# Redesigning a nanobody against pyridoxamine 5'-phosphate oxidase

The target is pyridoxamine 5'-phosphate oxidase from unclassified Alcaligenaceae, possibly a single domain of it.

Target sequence: MTPTELETSFKQLMAQQRTGSLATITNQGLPYVSMAPFAIDRESAQFIIHISELAAHTRYLMQRPQASFMVCASEVPGEPVRGLPRVSYQVEATDLARGTPAWEAAEKHYLERFPNSAPILTELKDFHLFALKIVRARQVAGFGAAKTLALPDIQRWLQEPFAP

Starting nanobody, numbered sequentially along the chain: QVQLVESGGGLVQAGDSLRLACAASGIIFDGYDPGWFRQAPGKEREYIARISKDGDDYYYADSVKGRYTISRDNAKNTAYLQMNSLKPEDTANYYCAAMSPDGSGSRFGIDLYWGQGTQVTVSS

A model of the two together, with the target as the first chain:
Amino acid sequence: MTPTELETSFKQLMAQQRTGSLATITNQGLPYVSMAPFAIDRESAQFIIHISELAAHTRYLMQRPQASFMVCASEVPGEPVRGLPRVSYQVEATDLARGTPAWEAAEKHYLERFPNSAPILTELKDFHLFALKIVRARQVAGFGAAKTLALPDIQRWLQEPFAP
Amino acid sequence: QVQLVESGGGLVQAGDSLRLACAASGIIFDGYDPGWFRQAPGKEREYIARISKDGDDYYYADSVKGRYTISRDNAKNTAYLQMNSLKPEDTANYYCAAMSPDGSGSRFGIDLYWGQGTQVTVSS
Repeated sequence: MTPTELETSFKQLMAQQRTGSLATITNQGLPYVSMAPFAIDRESAQFIIHISELAAHTRYLMQRPQASFMVCASEVPGEPVRGLPRVSYQVEATDLARGTPAWEAAEKHYLERFPNSAPILTELKDFHLFALKIVRARQVAGFGAAKTLALPDIQRWLQEPFAP
Repeated sequence: QVQLVESGGGLVQAGDSLRLACAASGIIFDGYDPGWFRQAPGKEREYIARISKDGDDYYYADSVKGRYTISRDNAKNTAYLQMNSLKPEDTANYYCAAMSPDGSGSRFGIDLYWGQGTQVTVSS
């Protein structure tokens, strides 16, 4: 795949998918995988997740900020799966404090994607907003089309408008 | 249309117990987390309890922890709030809520529904 085809595949994936697989570290140092809806803070090129203390992954992130986040294309029944477009991110999580500028920026970006969540963000104090800073990313754009992405490319691609 | 109807409020004395009920129509609690809020006169609304849609996880505010118990009966599409050892500070209008806190939205695209409220007054 050409660099332009990789960029197009990345932007299509990140525009279409609203959930990712979140891998966290348990208190025993073991991997744990779960799902989270996410928004993109295009200004900072970070992911925003909104998760409750009632879910184990929230408690794990509060203790250990190192995580992985994977965004993968949806399966189509009956179609091959090995080449599903996806990006695996290594991330570092920040638990944002309510009432700070960082919280307000994250809230804005989250509500742009999930406007119906405004009452949950306002009312449920057991929920945390985390900013996920990207440390590394590996893109699979198709079978045999895998690349470790340079951070400047990831930042530029996330900050630019997604087609369409 | 979605409707949440609270019942069981009233006037009680300090130390008494009360049980509130919230009957839902137009939604099924197996898709939503039931919860309870309260608002005392002149104060902001307080989030006090929630039970997960699977029935396995609970939230309680520190102000009520140990005294209040949230529960649900999916067969009756009803949630309950058992309130024990009531204090005058618990006097408030109590609201049931149905919540979809995972951010994915509900079948109707709304993540929070409110009941009309039921008054609880605790005299000293």

All structures and binding effects here are computed, not measured.

## 1. What happens with R to M at binder position 50 and D to F at position 111?

R50 lies in CDR2 and D111 in CDR3. Their contacts are unknown because the starting design has no reliable pose on the target. Predicted binding is reduced, so the start remains the working design. Two charges give way to hydrophobic groups, but neither swap can be singled out.

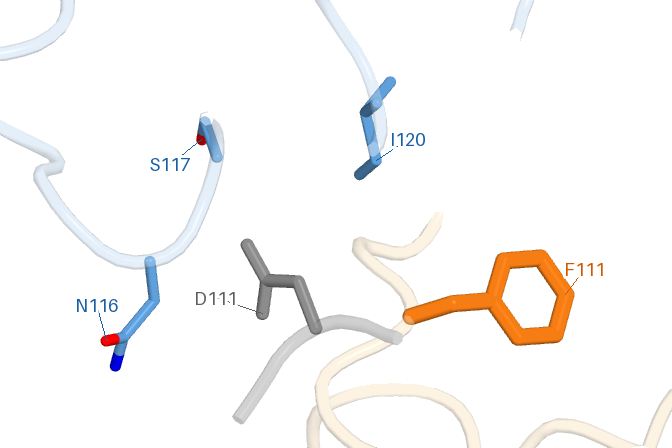
D to F at position 111 is shown with target N116, S117 and I120, with the old side chain gray, the new one orange and target residues blue. These views use one predicted model apiece and draw its polar contacts as dashes; the description keeps to bonds found in a majority of the models.

## 2. What does Y to T at position 59 do?

The binder's Y59, in CDR2, has no established partner. This swap is predicted to weaken binding. The pose stays uncertain, though threonine may offer too little surface to replace an aromatic ring.

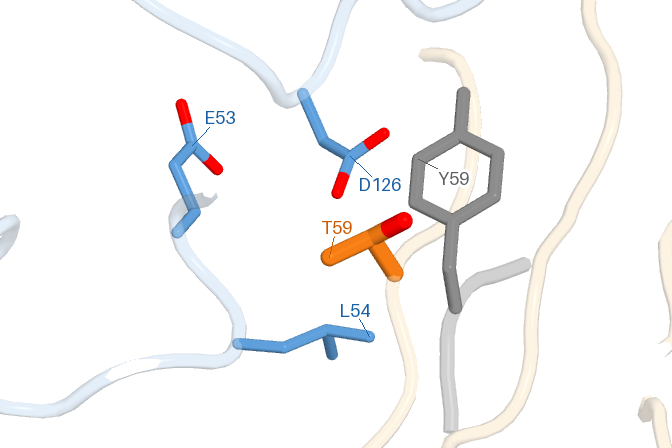
Y to T at position 59 is shown with target E53, L54 and D126.

## 3. How does G to F at position 103 fare?

G103 sits in CDR3, its contacts unknown. Predicted binding is essentially unchanged, and the swap is not kept. The added ring brings no dependable pose.

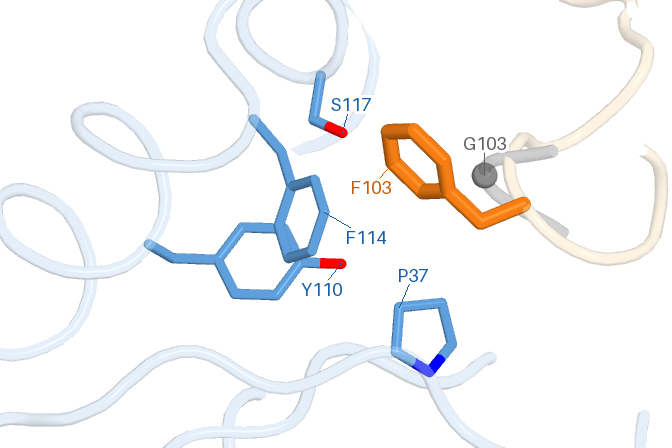
G to F at position 103 is shown with target P37, Y110, F114 and S117, the old binder overlaid on the new pose.

## 4. What about R to Y at position 50, D to G at 57, S to L at 100 and L to F at 112?

Two swaps fall in CDR2 and two in CDR3, none at a known contact. Together they reduce predicted binding. The pose is unresolved, and their individual effects cannot be separated.

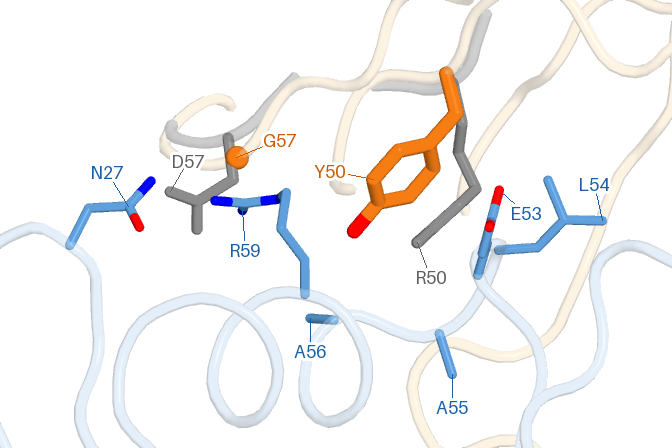
R to Y at position 50 and D to G at 57 are overlaid in the new pose, with target residues including E53, L54 and R59.

## 5. What follows from R to H at position 50?

R50 still has no identifiable partner. With histidine there, predicted binding is reduced. No trustworthy pose emerges, but histidine is shorter and mostly neutral, so arginine's reach or charge may matter.

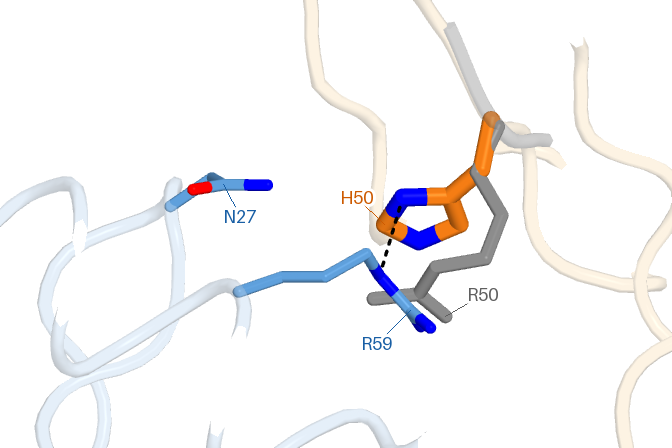
R to H at position 50 is overlaid in the new pose, with target N27 and R59.

## 6. How do R to Y at position 50 and D to S at 57 combine?

These swaps replace two oppositely charged CDR2 residues of unknown role with hydroxyl-bearing ones. The pair is predicted to weaken binding, and there are no reliable contacts to explain why.

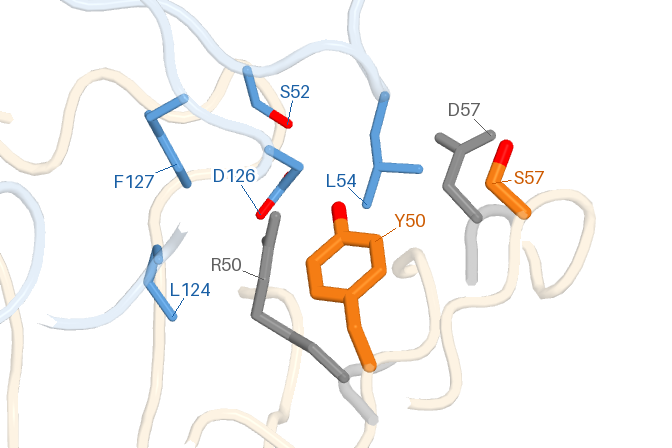
R to Y at position 50 and D to S at 57 are shown with target residues including L54, L124 and D126.

## 7. And R to Y at position 50 with D to F at 57?

Here the same two charged residues both become aromatic. Predicted binding is reduced, with the pose unsettled. Glycine, serine and phenylalanine at 57 have each come with Y50, so their own effects remain unclear.

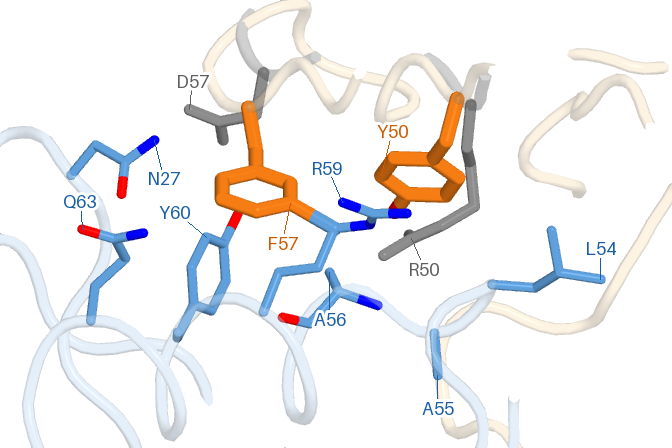
R to Y at position 50 and D to F at 57 are overlaid in the new pose, with target residues including L54, R59 and Y60.

## 8. What comes of M to G at position 99 and P to M at 101?

Neither CDR3 residue has a known contact. The variant is predicted to weaken binding. Its pose is uncertain, but gaining a glycine and losing a proline could make the loop too flexible.

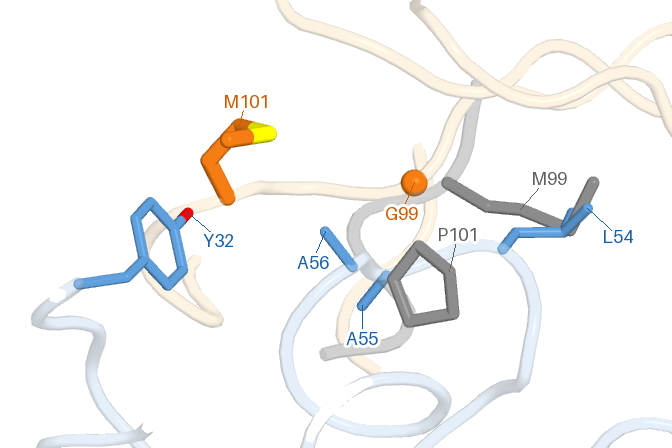
M to G at position 99 and P to M at 101 are overlaid in the new pose, with target Y32, L54, A55 and A56.

## 9. What does R to Y at position 50 do alone?

This time only R50 changes, its partners still unknown. Predicted binding is reduced, again without a settled pose. Every variant lacking this arginine has lost ground, which suggests that its long, positive side chain is useful.

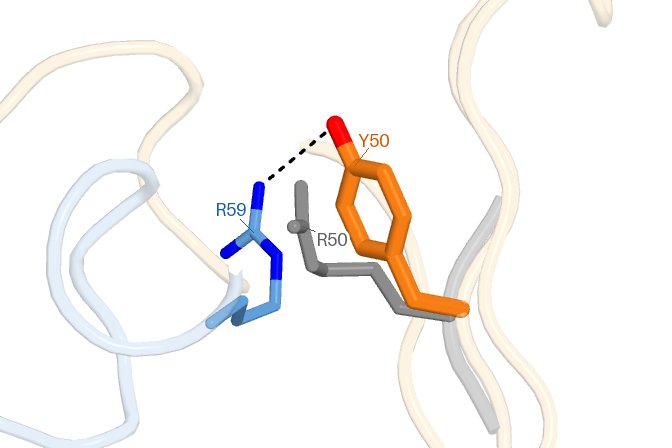
R to Y at position 50 is overlaid in the new pose, with target R59.

## 10. How about Y to F at position 58 and D to P at 111?

Neither Y58 in CDR2 nor D111 in CDR3 can be placed against the target. These swaps are predicted to weaken binding. One removes a hydroxyl, while the other removes a charge and restricts the backbone. Without a credible pose, the cause stays open.

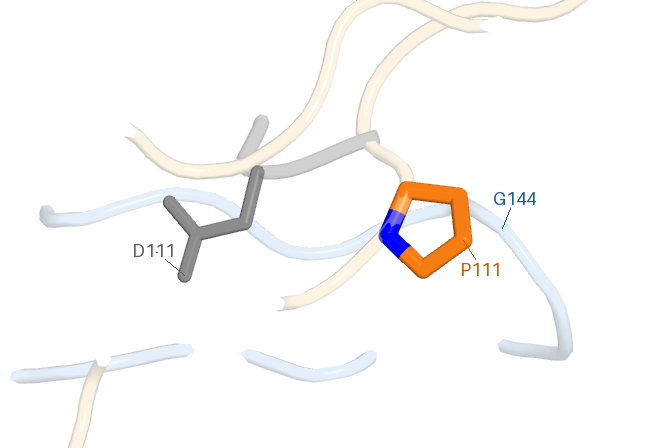
D to P at position 111 is overlaid in the new pose, with target G144.

## 11. What results from Y to L at position 58, M to D at 99, G to F at 103 and L to W at 112?

All four old residues lack defined contacts. Predicted binding is reduced and the pose remains doubtful. F103 was neutral alone, so the other swaps, or the combination, are likelier causes.

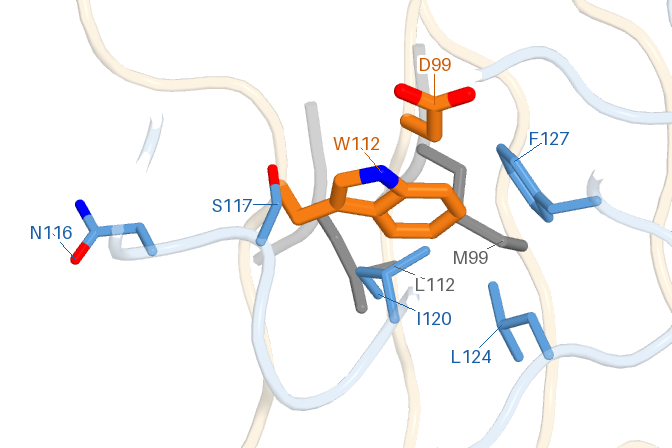
L to W at position 112 and M to D at 99 are overlaid in the new pose, with target residues including I120, L124 and F127.

## 12. What does D to Y at position 57 do?

D57 is a short, acidic CDR2 residue with no known partner. Predicted binding is improved, and this variant becomes the working design.

A credible pose now appears. The binder's Y57 rests against target L54, in a loop, and R59, in a helix, and also hydrogen-bonds to R59. Tyrosine probably suits this spot by offering both a broad ring and a polar tip. The earlier phenylalanine is no clean comparison, since that variant also lacked R50.

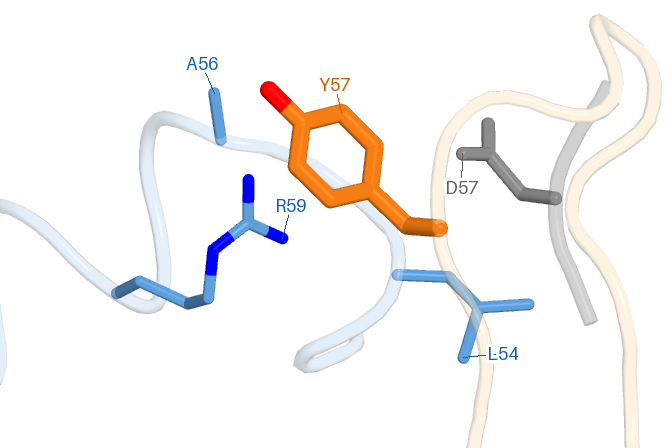
D to Y at position 57 is shown with target L54, A56 and R59.

## 13. What happens with S to N at position 52 and F to L at 108?

The binder's S52, in CDR2, lies against target L54, while F108 in CDR3 makes no lasting contact. The pair is predicted to strengthen binding, and both swaps carry forward.

N52 keeps the packing and adds a hydrogen bond to the backbone of target L54, which its longer amide may reach more easily. L108 stays off the target. The new bond is a plausible explanation, though neither swap is tested alone.

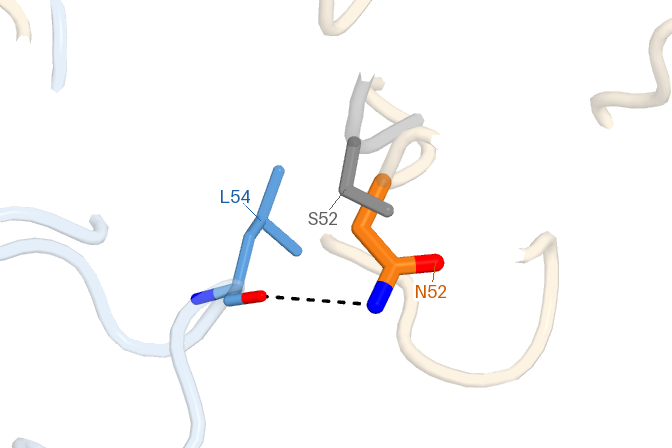
S to N at position 52 is shown with target L54.

## 14. How do N to S at position 52, M to I at 99, D to S at 102 and L to F at 108 fare?

The binder's N52 holds target L54, and M99 nestles against target I120 and F127. D102 and L108 have no steady partners. Predicted binding is sharply reduced, so the working design stands.

The reliable pose is gone. Two swaps simply return to variant 12, which had one, so suspicion falls on I99 and S102. Branched isoleucine may fit the hydrophobic patch less well than flexible methionine, or D102 may support the loop's shape.

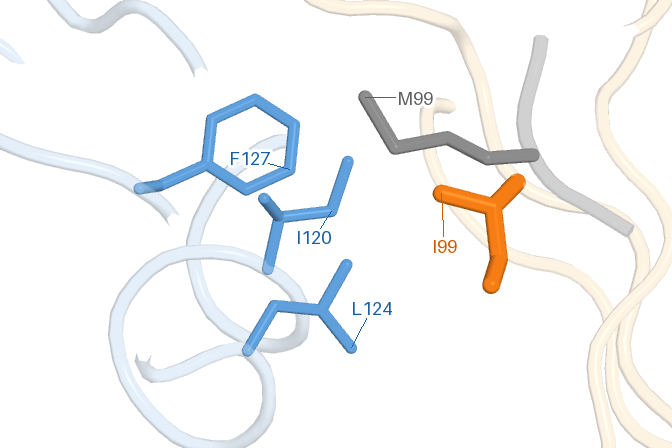
M to I at position 99 is shown with target I120, L124 and F127.

## 15. What about Y to A at position 58 and S to G at 106?

The binder's Y58 only grazes target L54, and S106 just brushes target R18. With both trimmed, predicted binding is improved, and the working design takes both swaps.

A58 still skims L54, and G106 has no steady contact. The gains appear beside position 58, where binder Y57 now packs against target E53 and Y59 against target K125. Removing bulk may let CDR2 settle closer, although either swap could contribute.

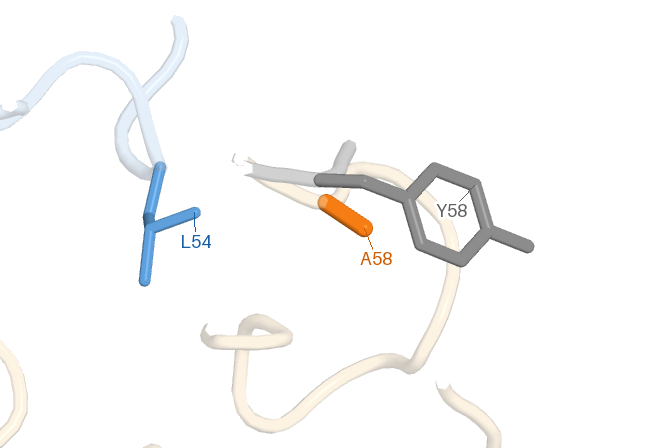
Y to A at position 58 is shown with target L54.

## 16. What follows from P to F at position 101, G to P at 105, G to S at 109 and L to Y at 112?

In CDR3, G105 and G109 lightly touch target N116, while P101 and L112 make no consistent contact. The set is predicted to strengthen binding and is kept.

The pose shifts. Binder F101 and the unchanged I110 now pack against target I120, and Y112 hydrogen-bonds to target E123 on the same helix. P105 grazes target T19, and S109 has no steady partner. Covering a hydrophobic residue while pairing with a nearby carboxylate probably helps, and replacing two glycines may steady the loop. No single swap can take the credit.

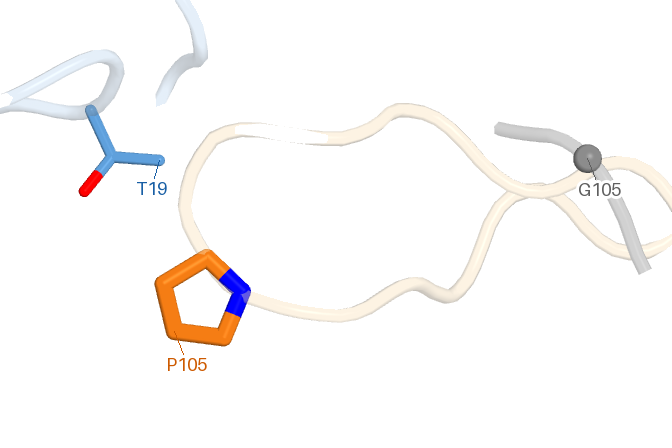
G to P at position 105 is overlaid in the new pose, with target T19.

## What does this target want from a binder?

Variant 16 is the best overall. Its predicted binding is greatly improved over the start, though the modelled interface is only moderately certain.

Final sequence: QVQLVESGGGLVQAGDSLRLACAASGIIFDGYDPGWFRQAPGKEREYIARINKDGDYAYYADSVKGRYTISRDNAKNTAYLQMNSLKPEDTANYYCAAMSFDGSPGRLSIDYYWGQGTQVTVSS

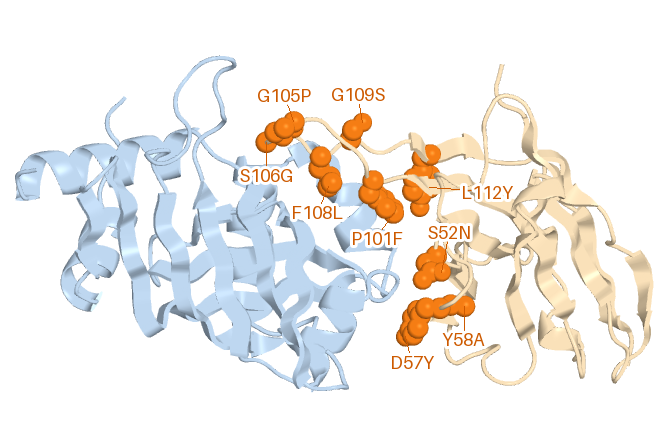
The final complex shows the target in pale blue and the binder in pale orange, with side chains that differ from the start as orange spheres.

The predictions favor surrounding target L54, here with binder D33, R50, N52 and Y57. An amide at position 52 bonds to L54's backbone. Tyrosine at 57 also packs against target E53 and R59, and its hydrogen bond now goes to E53.

They favor hydrophobic side chains over target I120 and L124. Binder F101 and I110 cover the first, while M99 and framework Y47 cover the second.

The target's acidic residues are best met by positive charges and hydroxyls. Target D126 forms a salt bridge with binder R50 and a hydrogen bond with Y47, while Y59 packs against it and K125. Target E123 forms a salt bridge with framework R45 and a hydrogen bond with Y112. These late contacts may explain the earlier losses at positions 50 and 59.

The predictions argue against replacing R50 or shrinking Y59. They also suggest caution with M99 and D111, although those were only changed alongside other residues. Added bulk is not a general remedy: a ring at 103 brings no predicted gain, and alanine serves at 58.